# Nanobody variants against a TIGR02301 family protein

The target was a TIGR02301 family protein from Hyphomonas sp.

Target sequence: MYKARFHGLLLSALLMAGASAAQGTLPLRGPDYFRDASELASTLGSAHAIRVRCNGREDQYWRQYMADMLSYEAPNRGALRTSLVDQFNDAYQDVSRQYLSCDNNAVEAEARYARQGQEISERMAMHYFPKRPD

Starting nanobody, numbered sequentially along the chain: QVQLQESGGGLVQPGGSLRLSCAASGFKFKTANMSWVRQAPGEGREWVSYIIGNGDPHYYADSVKGRFTIARDNVKNTLYLLMDSLKSDDTAVYYCAKLAKVGISRYRYYWGQGTQVTVSS

In silico complex, binder last:
């Protein structure tokens, strides 16, 4: 079993927090949000490329994470959703060409992408759900 | 390499109009994700409008919807913000911004120097 994964609690917290913010507590979506969302989408595509290389096309762990993120952050068709999907796919293609086999370098690369994605997810959660106002 | 230069700001009376321009170089303009962002004195940055990719305008802040129009000219590599029915609340420095990929899964904004818009009451 391939071991590189997001920590499930942090991912679940981000997705639930994102949905709550969308319903009425979301602060203004500014340049920092668009950058963070773009980096997350690209990171997920990169991780997915390695996962498919190592475990085959039936392993959809990172693609499912991307689908869940889109359902909260960009549920409707539009420019944001299109841009994030394109960034995921572009990263997938780029990383698939870089790692042609599931060797130690590929495994280590997915671990780095998973760690980076976790950091981005934590930053986005704090940005969307700032500490409780009094 | 990425360069953005805003122009067209100035002093205008309430109800007036301005057209801001952002001359762009150092990247493929017609497919770039481009934005207008403003910052009033003592306040954070507010995202005014953006165009993603080669598509139509995709976002306007509620405070400017119906009054401002974002447009791009791919022949001149220039982004525009057409501002009508200006109010004192529109007083700010206006920046053109481009989100660029700078590494594996890393993105960075490139900003112009800004152009001052002042709406005097």
């Amino acid at each position: 079993m391939y071991k590189a994964r997001f920590h499930g609690l942090l991912l679940s917290a981000l997705l639930m927090a994102g949905a709550s913010a969308a319903q009425g507590t979301l602060p203004l979506r500014g340049p920092d949000y668009f950058r963070d969302a773009s980096e997350l989408a690209s990171t997920l595509g990169s991780a997915h490329a390695i996962r498919v290389r190592c475990n085959g096309r039936e392993d959809q762990y990172w693609r499912q994470y991307m689908a869940d993120m889109l359902s909260y952050e960009a549920p409707n068709r539009g420019a944001l959703r299109t841009s994030l999907v394109d960034q995921f796919n572009d990263a997938y293609q780029d990383v698939s060409r870089q790692y042609l086999s599931c060797d130690n370098n590929a495994v280590e690369a997915e671990a780095r992408y998973a760690r980076q994605g976790q950091e981005i997810s934590e930053r986005m959660a704090m940005h969307y759900f700032p500490k409780r106002p009094d | 390499q990425v360069q953005l230069q805003e122009s067209g700001g100035g002093l205008v009376q309430p109800g007036g109009s301005l057209r801001l321009s952002c001359a762009a170089s150092g990247f493929k303009f017609k497919t770039a994700n481009m934005s207008w962002v403003r910052q009033a004195p003592g306040e954070g940055r507010e995202w005014v409008s953006y165009i993603i990719g080669n598509g139509d305008p995709h976002y306007y802040a509620d405070s400017v919807k119906g009054r401002f129009t974002i447009a791009r000219d791919n022949v001149k590599n220039t982004l525009y913000l057409l501002m009508d029915s200006l109010k004192s609340d529109d007083t700010a420095v206006y920046y053109c911004a481009k989100l660029a990929k700078v590494g594996i899964s890393r993105y960075r904004y490139y900003w112009g120097q800004g152009t001052q818009v002042t709406v005097s009451s």

Every structure and outcome here came from computational prediction, not from measurement.

## 1. I104T+Y107F

Both substitutions lay in the binder's CDR3 loop. Ile104 had rested against target Tyr113, while Tyr107 had lain against target Ser38 and Glu39, with a backbone hydrogen bond to the latter. The variant was predicted to bind better than the start and became the reference, the design on which further substitutions were made and judged.

Thr104 still touched Tyr113, and Phe107 kept the tyrosine's contacts while adding target Ser42 and Gln87. The pose shifted: binder Trp47 reached target Leu26, binder Tyr59 reached target Gly24 and Leu26, and binder Ser105 lost its hydrogen bond to target Thr43. A ring without a hydroxyl may have settled more easily against the target's helices, but neither substitution could be credited alone.

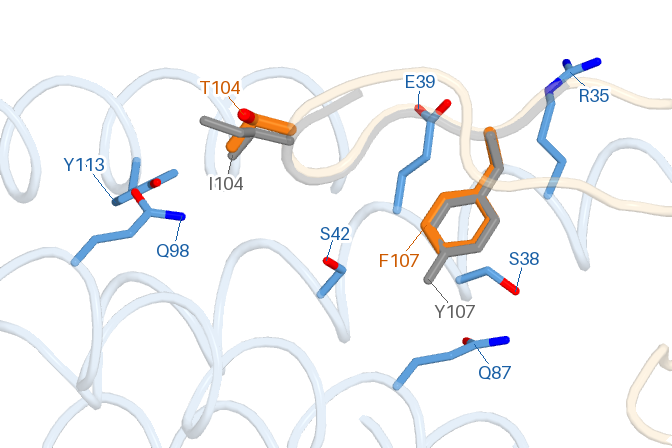
I104T+Y107F, with old side chains in gray, new ones in orange, and target residues including Ser38, Glu39, Ser42, Gln87 and Tyr113 in blue. In every panel, a dashed line is a polar contact in that particular model; the discussion ignores those that don't recur across predictions.

## 2. Y109T

Tyr109, in CDR3, had lain against target Pro31 and Arg35 and hydrogen bonded to the Pro31 backbone. With threonine there, the nanobody was predicted to bind far worse than the reference.

No reliable placement on the target emerged, so there were no new contacts to interpret. Threonine also carries a hydroxyl, but it probably lacked the reach and broad surface of the aromatic side chain.

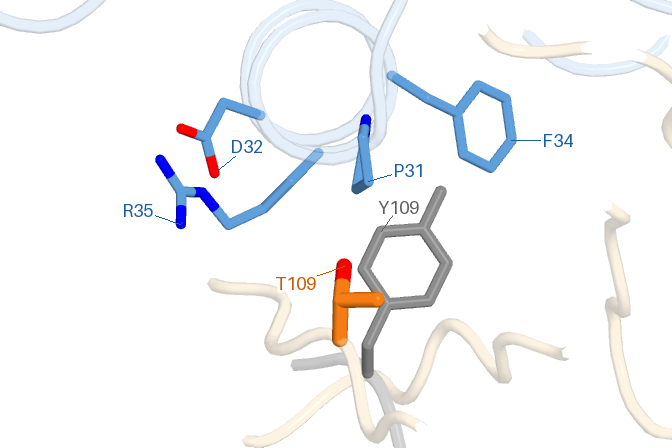
Y109T beside target Pro31, Asp32, Phe34 and Arg35.

## 3. P57A

In CDR2, Pro57 had only grazed target Ala79. The alanine variant was predicted to bind better, and P57A joined I104T+Y107F in the reference.

Ala57 hardly touched Ala79 either, but the pose moved. Binder Asn33 met target Phe34, binder Ser35 met target Pro31, and binder Tyr50 hydrogen bonded to the backbone of target Arg29. In exchange, binder Trp47 left Phe34, and binder Tyr59 left target Gly24 and Leu26. The benefit was probably indirect, with removal of proline's backbone constraint letting the nanobody seat itself differently.

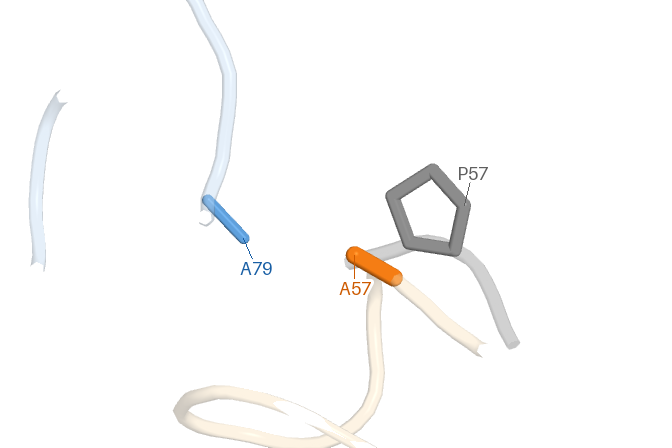
P57A near target Ala79, with the old binder overlaid on the new pose.

## 4. G55P

Gly55, also in CDR2, had made no consistent contact with the target. Proline gave a variant that was predicted to bind better, and it was carried forward as the reference.

Pro55 rested against target Ala79 and Thr82, and over in CDR3, Thr104 gained a hydrogen bond to target Tyr113. Proline supplies a compact nonpolar ring and restricts a backbone that glycine leaves flexible, so it may have both covered this patch of helix and steadied the loop.

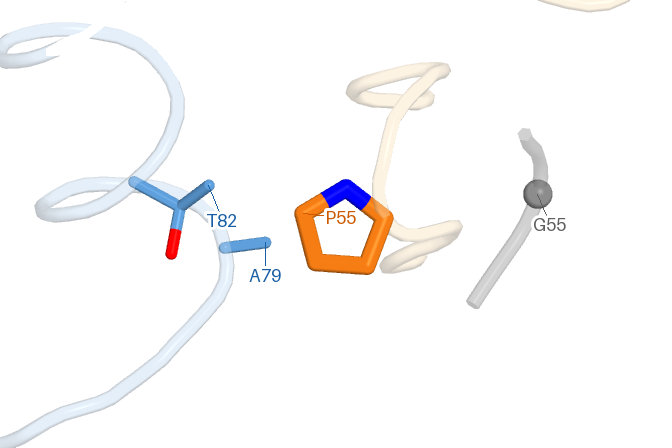
G55P beside target Ala79 and Thr82, with the old binder overlaid on the new pose.

## 5. Y50F+P55V

In CDR2, Tyr50 had contacted target Gly30, Pro31 and Phe34 and hydrogen bonded to the Arg29 backbone, while Pro55 had touched target Ala79 and Thr82. This variant was predicted to bind worse, and the reference stayed.

Phe50 kept the packing without the hydrogen bond, Val55 touched the same residues as proline, and binder Asn54 gained a hydrogen bond to target Asp86. Either the missing hydroxyl or a looser backbone at position 55 could have been responsible; this variant alone could not separate them.

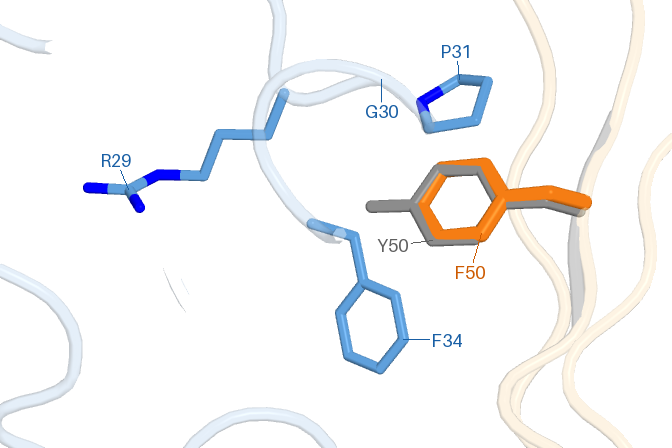
Y50F beside target Arg29, Gly30, Pro31 and Phe34.

## 6. F107N+Y109Q

Two aromatic CDR3 residues became amides. Phe107 had covered target Ser38, Glu39 and Gln87, with a backbone hydrogen bond to Glu39, and Tyr109 had engaged target Pro31 and Arg35. The result was predicted to bind far worse.

The nanobody could not be positioned with confidence. Amides can form hydrogen bonds, but they probably could not replace the flat surfaces that the rings laid along this helix. Each substitution's share of the loss remained unknown.

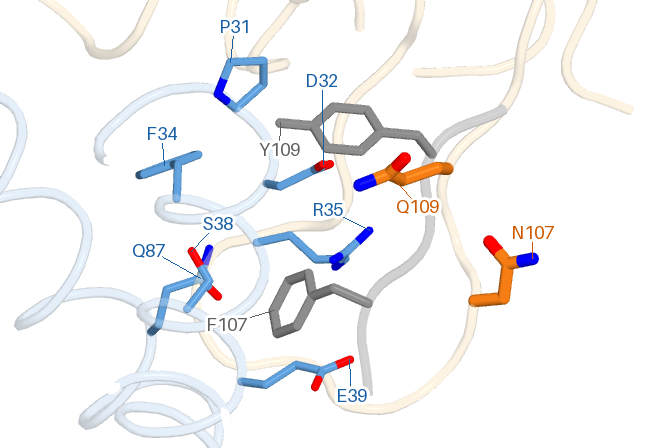
F107N+Y109Q overlaid on the earlier pose, near target Pro31, Arg35, Ser38, Glu39 and Gln87.

## 7. Y50F+Y109T

Binder Tyr50 and Tyr109 had both touched target Pro31, and had hydrogen bonded to the target backbone at Arg29 and Pro31, respectively. Replacing them gave a design predicted to bind worse.

Those bonds disappeared. Phe50 retained target Pro31 and Phe34, but Thr109 scarcely reached target Arg35. Binder Ser105 and Phe107 picked up target Thr43 and Arg35, respectively, while binder Ile52 lost target Leu80. The short side chain at 109 was the likely problem, given variant 2. The penalty was smaller here, though the reference had also changed since then.

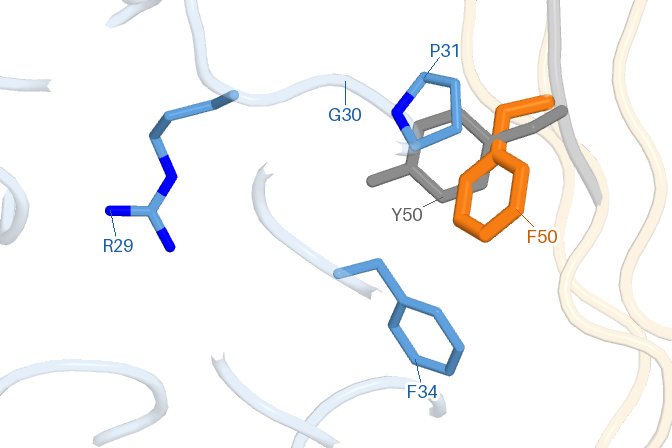
The Y50F substitution of this pair, with target Arg29, Gly30, Pro31 and Phe34.

## 8. P55S+Y59W

Within CDR2, Pro55 had sat against target Ala79 and Thr82, and Tyr59 had brushed target Ala79 and Leu80. The variant was predicted to bind far worse.

Ser55 made only glancing contact with Ala79, and Trp59 lay against target Pro27. The hydrogen bonds from binder Tyr50 to target Arg29 and from binder Thr104 to target Tyr113 were lost. Serine may have loosened the loop, or the bulky tryptophan may have displaced it.

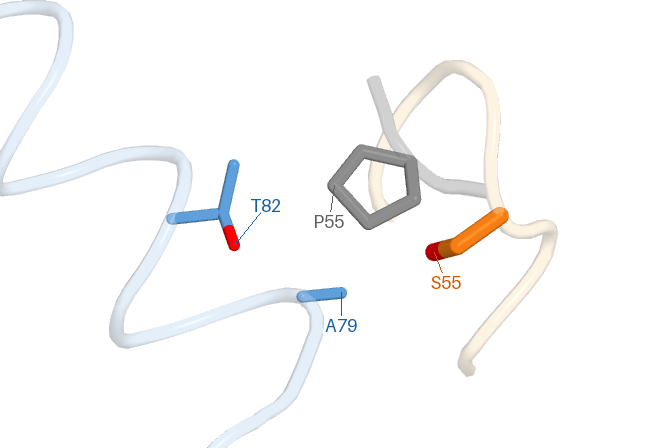
P55S beside target Ala79 and Thr82.

## 9. Y59M+S105N

Binder Tyr59 had lightly touched target Ala79 and Leu80, while Ser105 in CDR3 had contacted target Ser42 and hydrogen bonded to target Gln116. With both replaced, the nanobody was predicted to bind far worse.

Met59 engaged Ala79 and Leu80 more fully. Asn105 hydrogen bonded to target Ser42 and Ser46 and rested against Ser42 and Thr43. However, binder Pro55 left target Ala79 and Thr82, and binder Thr104 lost its bond to target Tyr113. The local gains seemed to come at the expense of the wider fit.

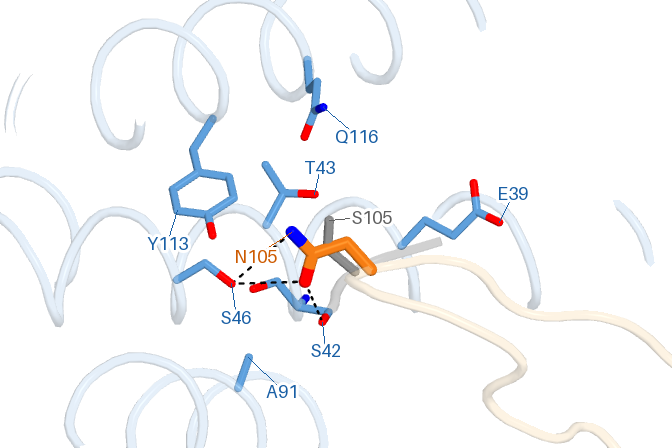
S105N among target residues including Ser42, Thr43, Ser46, Tyr113 and Gln116.

## 10. P55M

Binder Pro55, which had contacted target Ala79 and Thr82, was changed on its own. The methionine variant was predicted to bind far worse.

Met55 reached only Thr82. Binder Ser35 lost target Pro31, binder Tyr50 lost target Phe34, and binder Thr104 exchanged its hydrogen bond to target Tyr113 for simple packing, although binder Ser105 gained target Thr43. Nonpolar character was apparently not enough at position 55, where proline's compactness and rigidity probably mattered.

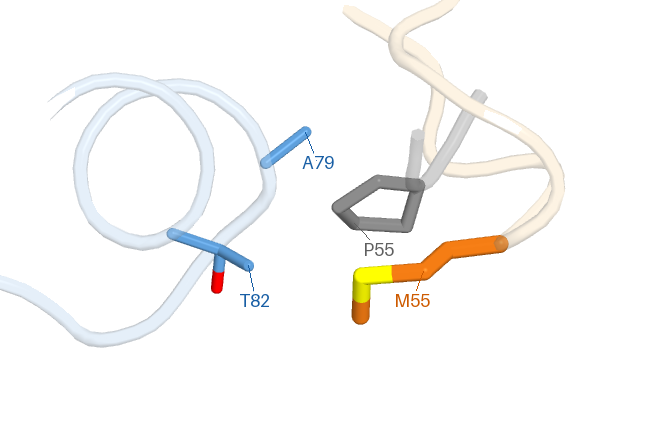
P55M beside target Ala79 and Thr82.

## 11. N54W

Asn54, in CDR2, had made marginal contact with target Thr82 and Asp86. With tryptophan in its place, the design was predicted to bind far worse.

The nanobody adopted a different pose, with Trp54 against target Trp62 and Tyr65, outside the reference site. The large ring may have fitted poorly in the original arrangement or favored this other aromatic patch.

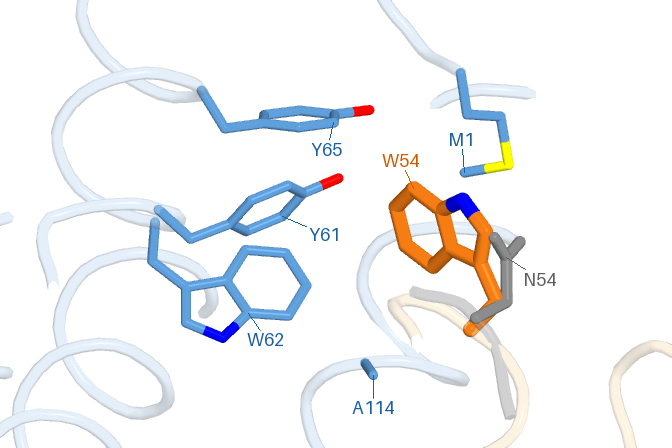
N54W near target Tyr61, Trp62 and Tyr65, with the old binder overlaid on the new pose.

## 12. S105K

Binder Ser105 had sat against target Ser42 while hydrogen bonding to target Gln116. Lysine produced a variant predicted to bind far worse.

Lys105 hydrogen bonded to target Ser46 and lay along Ser46 and Tyr113. As in variant 9, the bond to Gln116 went, along with binder Pro55's contacts and binder Thr104's bond to Tyr113. The shared pattern suggested that a larger side chain at 105 disturbed the seating of both loops.

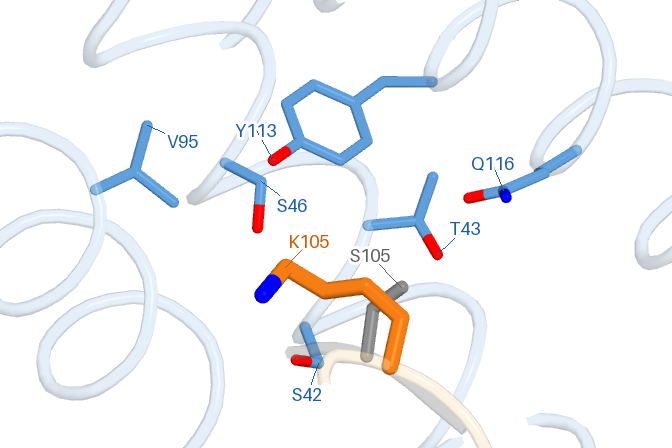
S105K among target residues including Ser42, Ser46, Tyr113 and Gln116.

## 13. R108N

In CDR3, Arg108 had only skimmed target Arg35. The asparagine variant was predicted to bind worse.

Asn108 remained at the fringe of Arg35. Binder Ser105 gained hydrogen bonding to target Ser42, but binder Pro55 lost its contacts, and binder Thor104 touched target Tyr113 without its hydrogen bond. Removing a positive charge near another might have been expected to help, and the local contacts did not explain the outcome.

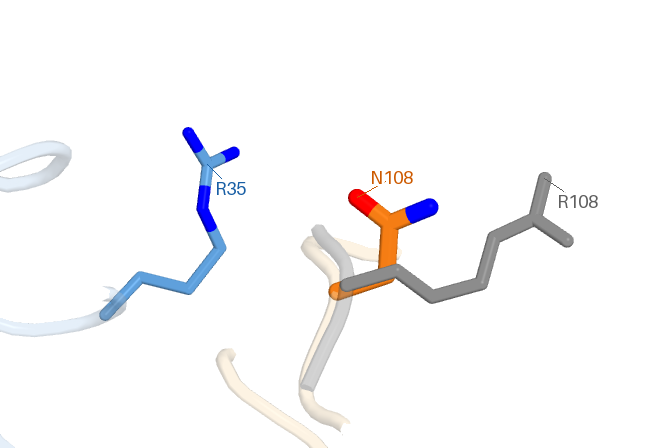
R108N beside target Arg35.

## 14. Y50F

This substitution removed only the hydroxyl of binder Tyr50, a residue that had hydrogen bonded to the backbone of target Arg29 and contacted Gly30, Pro31 and Phe34. The variant was predicted to bind about as well as the reference, which was retained.

Phe50 preserved the packing, so the hydrogen bond appeared to contribute little. This pointed to P55V and Y109T as the likelier causes of the losses in variants 5 and 7.

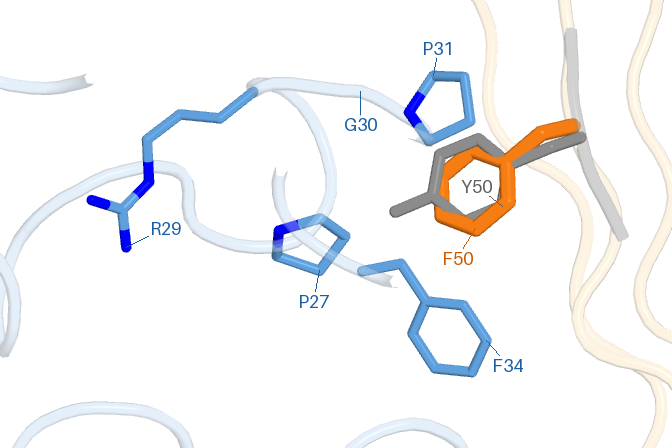
Y50F with target Pro27, Arg29, Gly30, Pro31 and Phe34.

## 15. S105G+Y109D

In CDR3, Ser105 had engaged target Ser42 and Gln116, and Tyr109 had engaged target Pro31 and Arg35. The combination was predicted to bind far worse.

No dependable pose was obtained. Aspartate might in principle pair with Arg35, but the result matched the decline in every other variant lacking Tyr109. Glycine may have added a cost by making the loop more flexible.

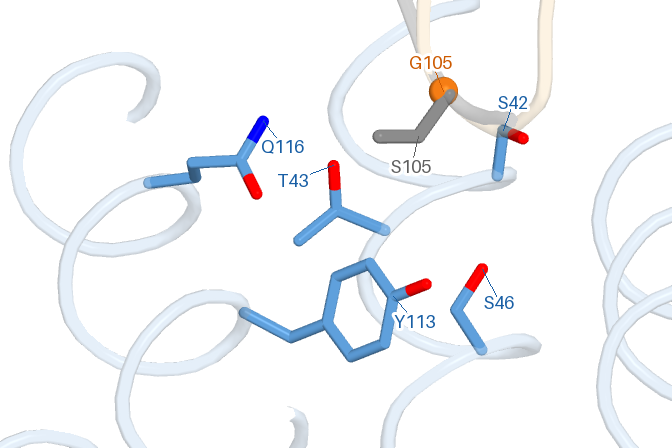
S105G with target Ser42, Thr43, Ser46, Tyr113 and Gln116.

## 16. R106S

Arg106, in CDR3, had formed salt bridges with target Glu39 and Glu119 and touched target Gln116, while lying near the like charge of target Arg123. With serine there, the nanobody was predicted to bind worse.

Ser106 only grazed Glu39, and binder Thr104 lost its hydrogen bond to target Tyr113. Attraction to the glutamates had probably outweighed any repulsion from Arg123.

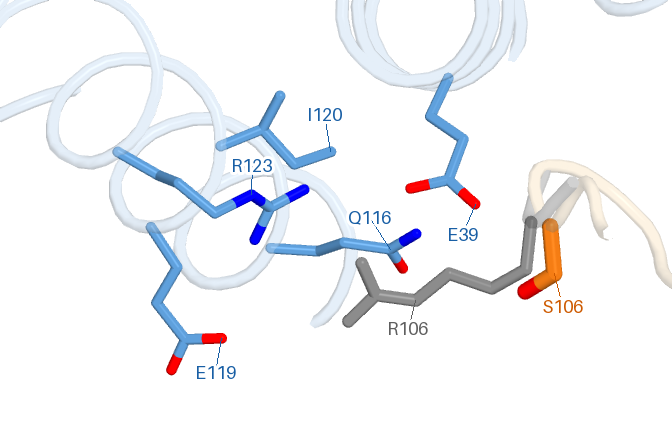
R106S with target Glu39, Gln116, Glu119, Ile120 and Arg123.

## The best design and what the target favored

The best design was variant 4, which carried G55P+P57A+I104T+Y107F. It was predicted to bind far better than the start, with a confidently modelled interface.

Final sequence: QVQLQESGGGLVQPGGSLRLSCAASGFKFKTANMSWVRQAPGEGREWVSYIIGNPDAHYYADSVKGRFTIARDNVKNTLYLLMDSLKSDDTAVYYCAKLAKVGTSRFRYYWGQGTQVTVSS

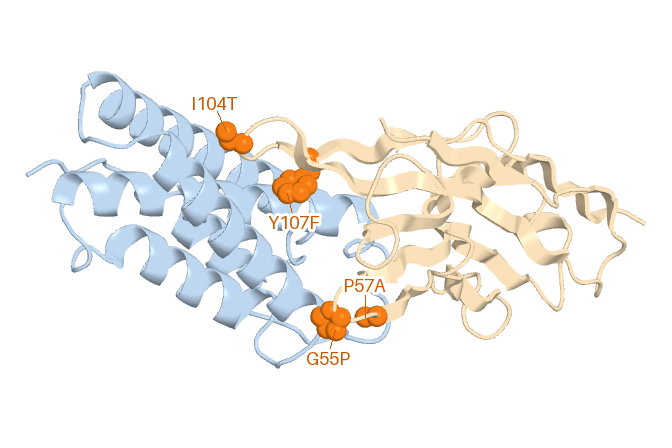
The whole final complex, with the target in pale blue, the binder in pale orange, and side chains that differ from the start as orange spheres.

The predictions favored aromatic side chains along the target helix running from Pro31 through Glu39. Binder Tyr109 covered Pro31 and Arg35, binder Phe107 covered Ser38 and Glu39, and either tyrosine or phenylalanine served at binder position 50. Binder Trp47, Ile52 and Leu99 added packing, and binder Lys101 formed a salt bridge with target Asp94, though none of these was varied.

Toward target Ser42, Tyr113, Gln116 and Glu119, the favored CDR3 was polar: threonine at 104 (introduced only alongside Phe107), a small serine at 105, and an arginine at 106 to span the glutamates. Arginine also outperformed asparagine at 108, for unclear reasons. In CDR2, the predictions favored proline at 55, against target Ala79 and Thr82, but alanine over proline at 57.

The binder changes to avoid, by these predictions, were removing the ring at 109, replacing Pro55, enlarging Ser105, placing tryptophan at 54 and giving up the long, charged side chain at 106. New local contacts did not compensate when CDR2 and CDR3 lost their existing fit.